A binder to this site on the SoxXA-binding protein of Gammaproteobacteria faced a mixed chemical problem. Helices and neighbouring loops presented tryptophan, methionine and aliphatic side chains among charged groups, so an antibody Fv had to cover greasy surface while accommodating polar neighbours. All structures and binding outcomes described here were computed, not measured.

Target sequence: MNRTRGTRLTLLLPCAVLALTMGQAQATTCDATASIDTATKAVSTAKKAGGEWRLIDKSTGSASQPISKLLKVAKKKLKAGESDEACRIAIKVAWAADMGLAQAKSQANAQPTY

Starting Fv: VH: QVQLQESGPGLVKPSETLSLTCTVSGFSVSDFFWHWVRQAPGKGLEWLGVILGTGNTNYNTPFTSRLTISVDTSKNQFSLKLSSVTAADTAVYYCARSDGKPFDHWGQGTLVTVSS VL: EIVLTQSPDFQSVTPKEKVTITCRASQSVGTNLHWYQQKPDQSPKLLIKHASTLESGIPSRFSGSGSGTDFTLTINSLEAEDAATYYCQQTGKGVFTFGQGTKLEIK

The predicted pose of the binder on its target:
């Protein structure tokens, strides 16, 4: 499927700017369940290799958290019906897991990072 | 509005260290993933590495011994140091952002020439 | 390392024609394949993310398809402003790579 979604106008306000809301293709953004499944596998693999990184993400304020904690946050967001936010966090976590795994493999003596 | 701006010397002597800084505005450098990419004249794009606001890094394999990427949260900047440079390191250097997606924001690039 | 091989390296094309650029990965990257446009003396610009999702603000004449190892960027009715070099990028493993680029010129 290589079609771009057209613009759908939803006008509850008569503002001309809002008449352009908005060609965002809702159906093409992300499958949160699939993203969380991918992130779950990636985090598990990274942890076993001693490559679990920490991230700062707005969903947990300004403090760094291990990616396994952020995975739990994504799962809670999905259960709460916040699928776009769940997907955002899960994708970020999966990428960080893959990066941490790659780093651990490239360092002959990699240690867990907390 | 997110803006990334590379800065640093445009000329570096062989065997010395290439040092660049990317200044970020519109977002905190503590968030997102921050990348360096380079492009030799007339050549393609080459990913160098990534840093997170927490200081974690991952480097492309050829660069693991020469490359250091660092972050300075107080200045909202991240930086690149590439040691022992040669003419092969002459390139336009770009900083870029990702948030678990592809690189959605790029700096304008800065040419660094390695020459005697 | 995952090698991305683009085809063709260069193509000269008439406006309004359909252009197809391919990217082949040496290993499966799932849908973690992205397309960038780079005009002369400019920074790369994200066009297509995750194989087929159009980035906000990109004209609908651009589309992407594929998964695994074989990917295609399509420009359905070429405009003069599309003269650029196009790169695919994989983010399916922890070390990212770009294809060698495909340069499009307008006749």

Binder residues carry H: for the heavy chain or L: for the light chain, and target residues have no prefix. Numbering is sequential along each chain and follows no antibody scheme. Each variant was compared with the parent sequence, meaning the best design up to that point.

Model output for methionine in place of H:Phe33, in CDR-H1, was impaired binding to the target. The phenyl ring had rested against Leu55, Lys92 and Trp95, bridging a target loop and a helix. Methionine gave no reliable pose, so its contacts could not be read, although a flexible chain may have been a poor substitute for a flat ring.

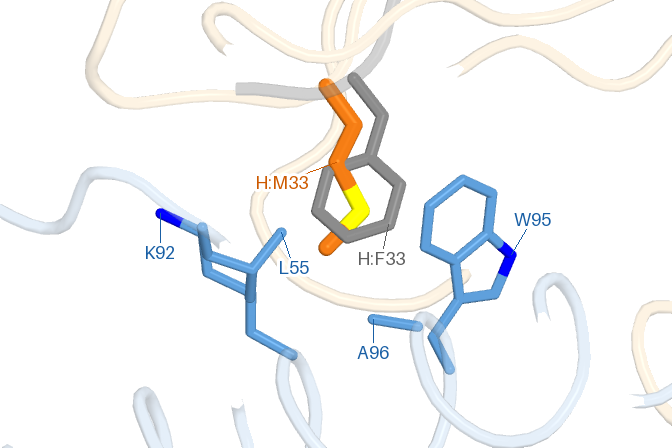
Methionine in place of H:Phe33, with the old side chain gray, the new one orange, and target residues Leu55, Lys92, Trp95 and Ala96 blue. Throughout, dashed lines are the polar contacts of just the one model drawn; the text counts only contacts that most of the models share.

With phenylalanine in place of H:Asn58, in CDR-H2, the binder's predicted hold on the target was tighter. Asparagine had touched Trp53 and Met99, whereas the ring met Trp53, Ala102 and Gln103. The pose shifted, and H:Val50 lost contact with Met99. A larger nonpolar side chain probably covered this stretch of helix better than a small amide. This variant became the parent sequence.

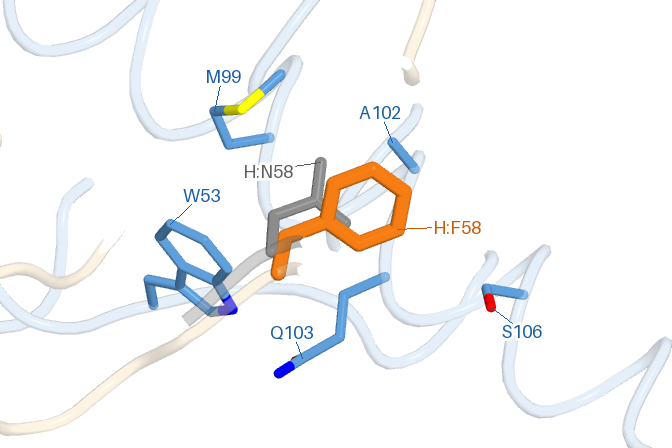
Phenylalanine in place of H:Asn58, beside target Trp53, Met99, Ala102 and Gln103.

The call for alanine in place of H:Asn56, in CDR-H2, was that predicted binding went down. Either side chain lay against Trp53, though the pose moved with alanine. The contacts did not explain the loss, and asparagine was retained.

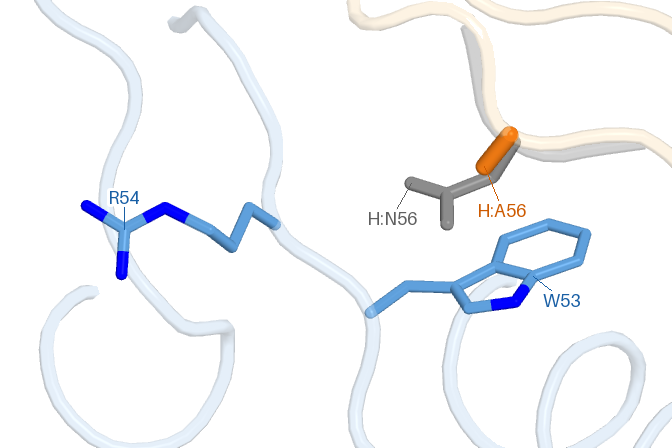
Alanine in place of H:Asn56, near target Trp53 and Arg54.

For methionine in place of H:Phe58, the model returned essentially unaltered binding. Methionine kept the contacts with Ala102 and Gln103 and exchanged Trp53 for Met99. This suggested that nonpolar bulk mattered more here than aromatic character. The parent sequence kept phenylalanine.

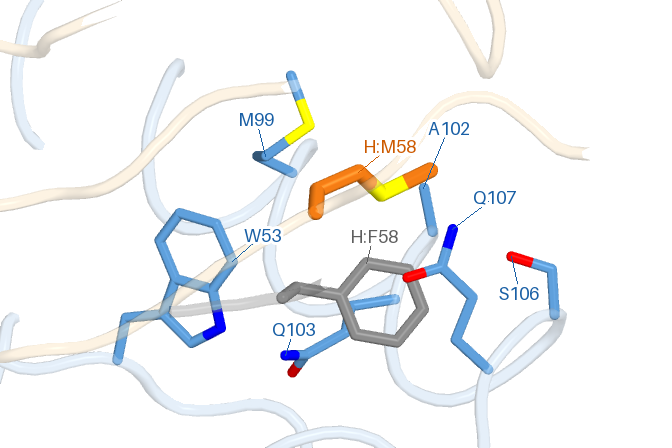
Methionine in place of H:Phe58, with target Trp53, Met99, Ala102 and Gln103.

Asparagine in place of H:Ser98, in CDR-H3, left the predicted hold neither tighter nor looser. Neither residue touched the target consistently. In a shifted pose, H:Asp99 gained a salt bridge to Arg88 but also approached the like-charged Asp57, while L:Phe96 left Met99. These changes may have offset one another, and the mutation was not kept.

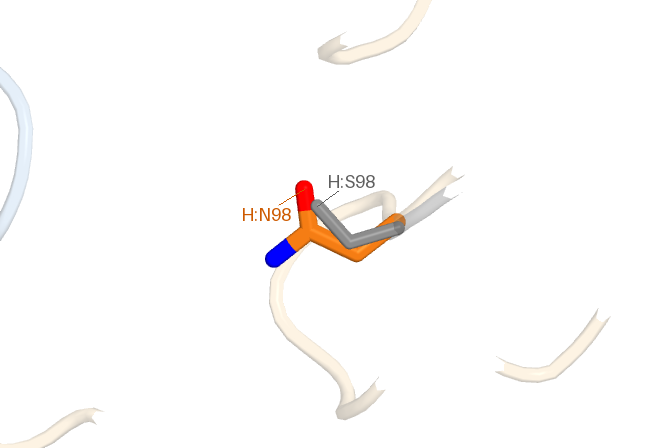
Asparagine in place of H:Ser98, with the old binder laid onto the new pose and no target residue near enough to draw.

For tryptophan in place of H:Phe33, computed binding was down. The indole reached Trp95 and Ala96 but gave up the contacts that phenylalanine had made with Leu55 and Lys92. Aromaticity alone was apparently insufficient, perhaps because the larger ring could not settle between loop and helix in the same way.

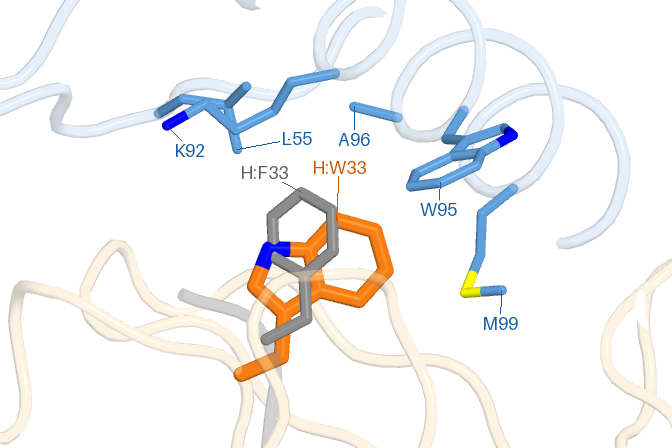
Tryptophan in place of H:Phe33, among target Leu55, Lys92, Trp95 and Ala96.

Model output for aspartate in place of H:Thr54, in CDR-H2, was severely impaired binding. Threonine had made a hydrogen bond to the backbone of Arg54 and nestled against Arg54, Leu55 and Ile56. Aspartate retained only the contacts with Leu55 and Ile56. The pose shifted and H:Phe33 lost Leu55, although H:Asn56 picked up a hydrogen bond to the Arg54 backbone. A carboxylate cannot donate a hydrogen bond as a hydroxyl does, and it was probably costly to place beside aliphatic side chains.

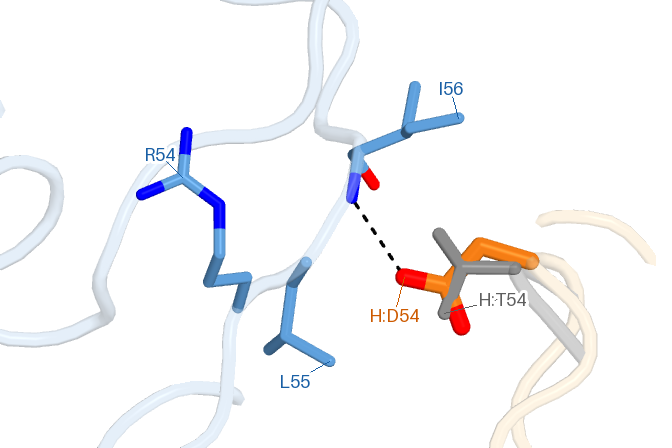
Aspartate in place of H:Thr54, by target Arg54, Leu55 and Ile56, with the old binder laid onto the new pose.

Asparagine in place of H:Leu52, in CDR-H2, tightened the predicted hold. Leucine had leaned on Trp53 and Leu55, while asparagine touched just Leu55. As the pose adjusted, H:Phe33 gained contact with Trp53. The benefit may therefore have been indirect, with a compact, planar amide leaving the neighbouring ring more room than branched leucine had. The mutation joined H:Phe58 in the parent sequence.

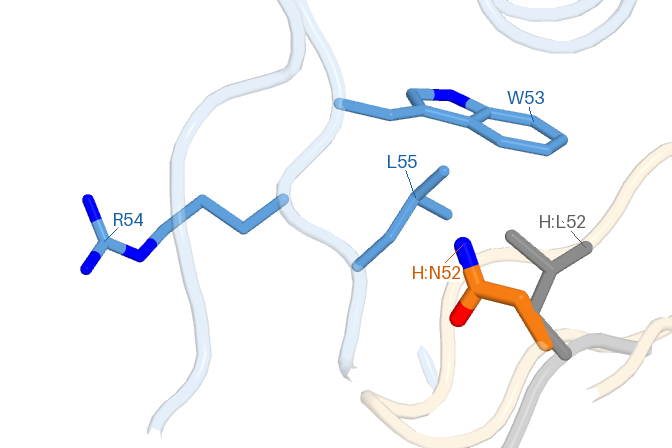
Asparagine in place of H:Leu52, next to target Trp53, Arg54 and Leu55.

The call for proline in place of L:Phe96, in CDR-L3, was that predicted binding rose sharply. Phenylalanine had lain against Trp95 and Met99, yet proline only grazed Trp95. Elsewhere, L:His50 in CDR-L2 gained contact with Ile91. Removing a bulky ring, or stiffening the loop, may have let the Fv sit better along the helix, but the contacts alone did not account for so large a gain. Proline was carried forward in the parent sequence.

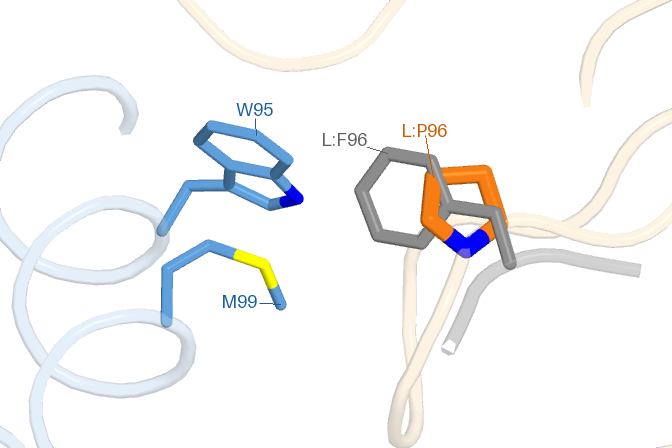
Proline in place of L:Phe96, with target Trp95 and Met99.

For glycine in place of H:Thr54, the model reported greatly impaired binding. The hydrogen bond to the Arg54 backbone disappeared, along with all steady contact from this position to Arg54, Leu55 and Ile56. L:His50 also lost Ile91. Taken with the aspartate variant, this suggested that threonine suited the loop by offering a hydroxyl to its backbone and a methyl group to its side chains.

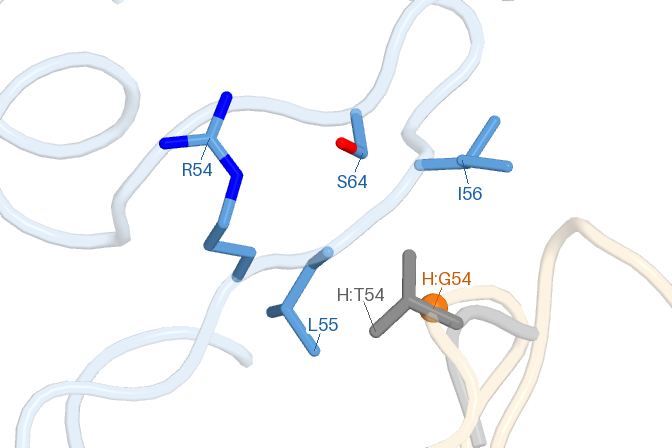
Glycine in place of H:Thr54, near target Arg54, Leu55, Ile56 and Ser64.

With serine in place of H:Asp99, in CDR-H3, the modelled hold stayed about the same. Aspartate had formed salt bridges with Arg88 and Lys92 while sitting close to Asp57, and serine merely brushed Lys92. H:Ser28 and H:Asp31 gained hydrogen bonds to Lys58, whereas H:His35 and H:Val50 lost Trp95 and H:Lys101 lost Ile91. The new bonds and relief from charge repulsion may have balanced the losses. Aspartate stayed.

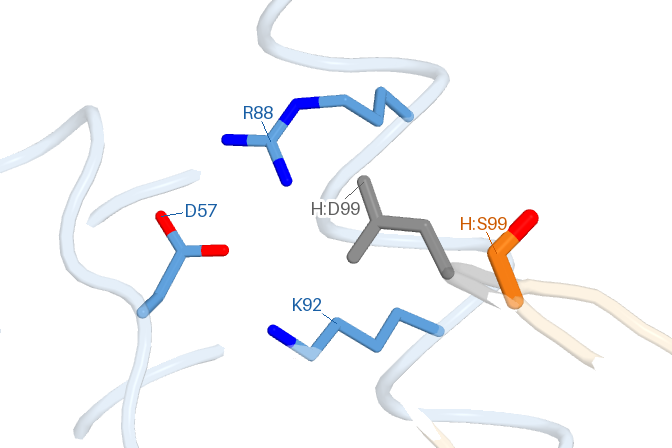
Serine in place of H:Asp99, with target Asp57, Arg88 and Lys92.

For glycine in place of H:Phe33, predicted binding was down. In this parent sequence the ring touched Trp53, Leu55, Lys92, Trp95 and Ala96, while glycine scarcely reached Trp95. H:His35 also lost Trp95, and H:Asp99 drew away from Arg88 and Asp57. New hydrogen bonds to the target backbone, from H:Asp31 to Lys58 and from H:Asn56 to Arg54, apparently could not make up for the missing ring.

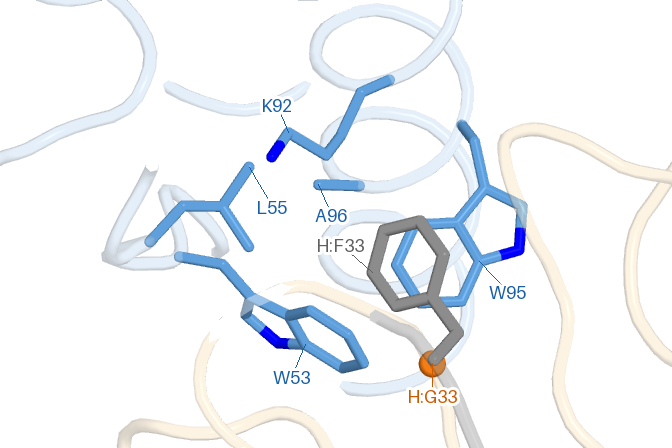
Glycine in place of H:Phe33, among target Trp53, Leu55, Lys92, Trp95 and Ala96.

Model output for tyrosine in place of H:Ser30, in CDR-H1, was impaired binding. Serine and tyrosine each contacted Ile56, so the much larger side chain found no additional partner. The contacts offered no clear reason for the decline.

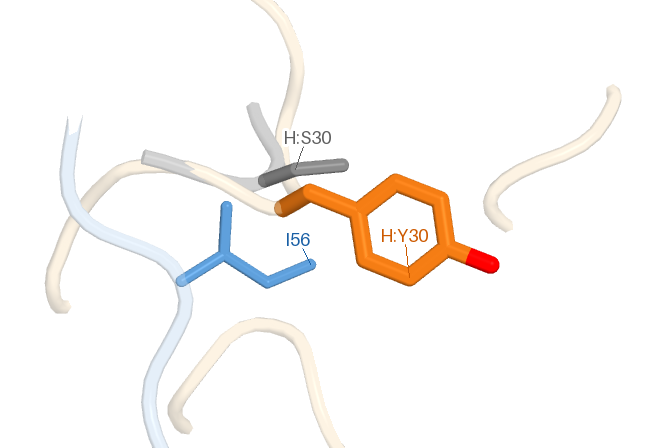
Tyrosine in place of H:Ser30, beside target Ile56.

Leucine in place of H:Asn52, a return to the starting residue, made the predicted hold far looser. Here either residue touched Trp53 and Leu55, and the differences lay elsewhere: H:Phe33 lost Trp53 and Ala96, and L:His50 lost Ile91. This supported the inference that asparagine helped by letting other binder residues seat against the target.

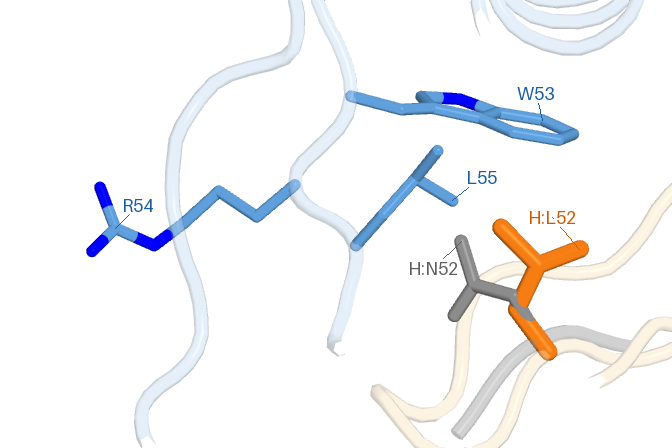
Leucine in place of H:Asn52, with target Trp53, Arg54 and Leu55.

The call for isoleucine in place of H:Phe58 was that computed binding stayed flat. Phenylalanine by now lay against Met99, Ala102 and Gln103. Isoleucine met Trp53, Met99 and Gln103, and L:Pro96 settled onto Trp95. As with methionine, a differently shaped hydrophobic side chain seemed to serve about as well. Phenylalanine was retained.

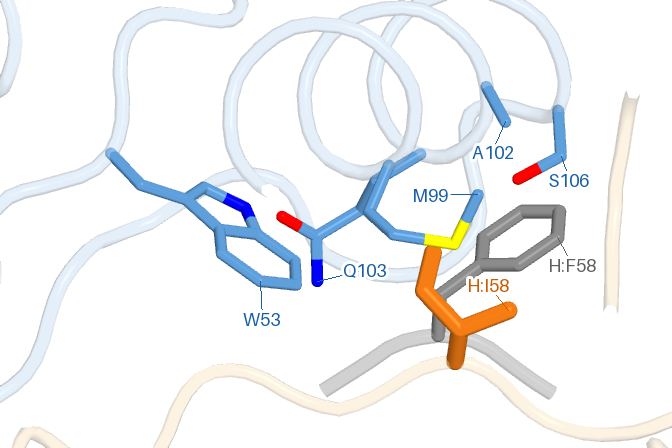
Isoleucine in place of H:Phe58, near target Trp53, Met99, Ala102 and Gln103.

For glutamate in place of H:Asp99, the model gave practically unaltered binding. The longer acid kept the salt bridge to Arg88 and remained near Asp57, but no longer paired with Lys92. H:Lys101 traded Ile91 for a salt bridge to Asp98, H:Val50 moved from Trp95 to Met99, and L:Thr91 gained Trp95 as H:His35 lost it. Together with the serine variant, this implied that no particular salt bridge from this position was essential. The parent sequence was unchanged.

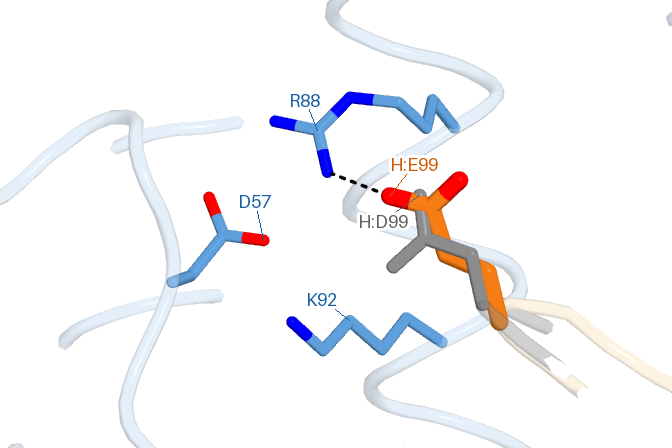
Glutamate in place of H:Asp99, beside target Asp57, Arg88 and Lys92.

With tyrosine in place of H:Phe33, the predicted hold was looser. Tyrosine kept Leu55, Lys92, Trp95 and Ala96 and added hydrogen bonds to the backbone of Lys92 and Ala96, but it lost Trp53. H:Ser28 engaged Lys58, while H:Asp31 came near the like-charged Asp57. Burying a hydroxyl in this largely nonpolar spot may have cost more than its hydrogen bonds returned.

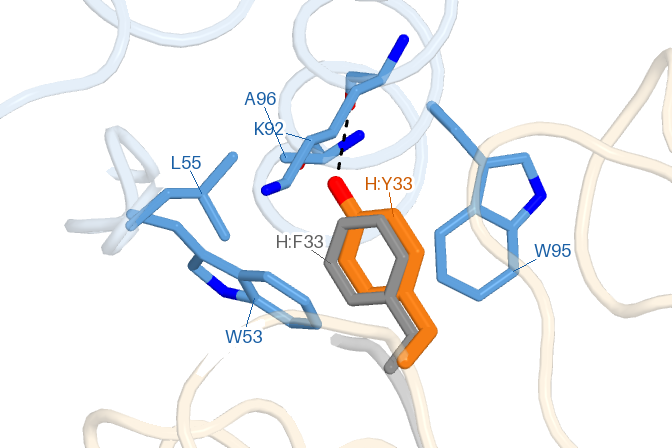
Tyrosine in place of H:Phe33, among target Trp53, Leu55, Lys92, Trp95 and Ala96.

For arginine in place of H:Asn52, predicted binding was steeply down. Asparagine had fitted against Trp53 and Leu55, whereas the arginine variant could not be placed with confidence. A long, charged side chain plausibly crowded a position where even leucine was disfavored, but there were no dependable contacts to confirm this.

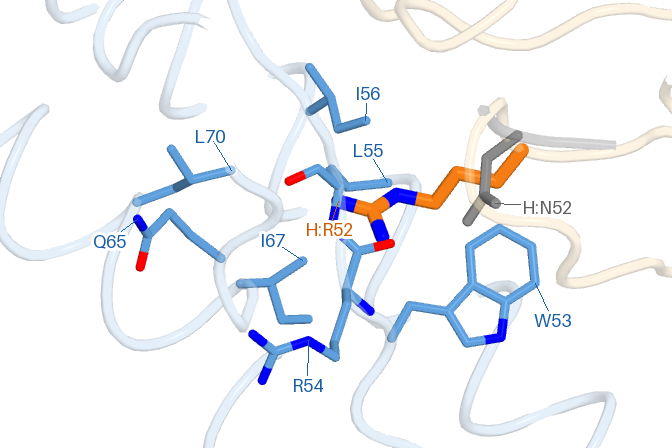
Arginine in place of H:Asn52, with the variant laid onto the earlier design's pose near target Trp53, Arg54, Leu55 and Ile56.

The best design overall combined phenylalanine in place of H:Asn58, asparagine in place of H:Leu52 and proline in place of L:Phe96. It was predicted to bind far better than the starting Fv, and its interface was modelled with confidence.

Final Fv: VH: QVQLQESGPGLVKPSETLSLTCTVSGFSVSDFFWHWVRQAPGKGLEWLGVINGTGNTFYNTPFTSRLTISVDTSKNQFSLKLSSVTAADTAVYYCARSDGKPFDHWGQGTLVTVSS VL: EIVLTQSPDFQSVTPKEKVTITCRASQSVGTNLHWYQQKPDQSPKLLIKHASTLESGIPSRFSGSGSGTDFTLTINSLEAEDAATYYCQQTGKGVPTFGQGTKLEIK

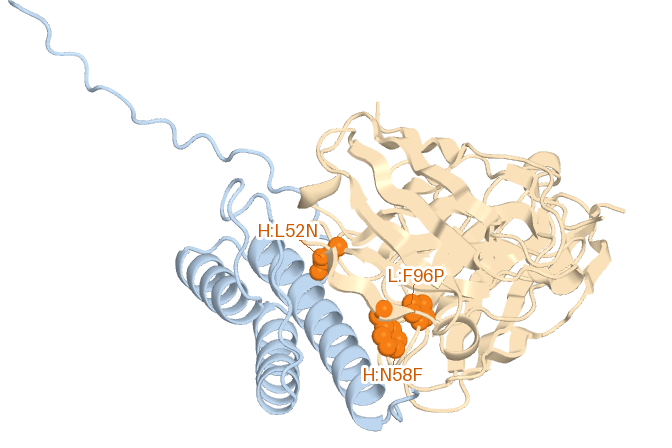
The whole final complex, with the target pale blue, the binder pale orange, and the side chains that differ from the start as orange spheres.

The predictions favored a binder that spanned the target's loop from Trp53 to Ile56 and the helical face around Trp95, chiefly through CDR-H1 and CDR-H2. H:Phe33 linked these surfaces, and its plain phenyl ring was preferred to methionine, tryptophan, glycine and tyrosine. Along the loop, the preference was for compact, neutral, polar side chains: H:Thr54 to bond with the Arg54 backbone, H:Asn52 beside Trp53 and Leu55, and H:Asn56 against Trp53. At H:58, near Met99 and Gln103, a sizeable hydrophobic residue was favored, with phenylalanine, methionine and isoleucine about equal. At L:96, proline was strongly preferred to phenylalanine despite touching the target less, while H:98 and H:99 tolerated the polar replacements tried.

The mutations most worth avoiding, by these predictions, were aspartate or glycine at H:54 and leucine or arginine at H:52, followed by the replacements of H:Phe33, alanine at H:56 and tyrosine at H:30. Added hydrogen bonds or salt bridges did not reliably improve computed binding, which appeared to depend more on how well the binder fitted around Trp53, Leu55 and Trp95.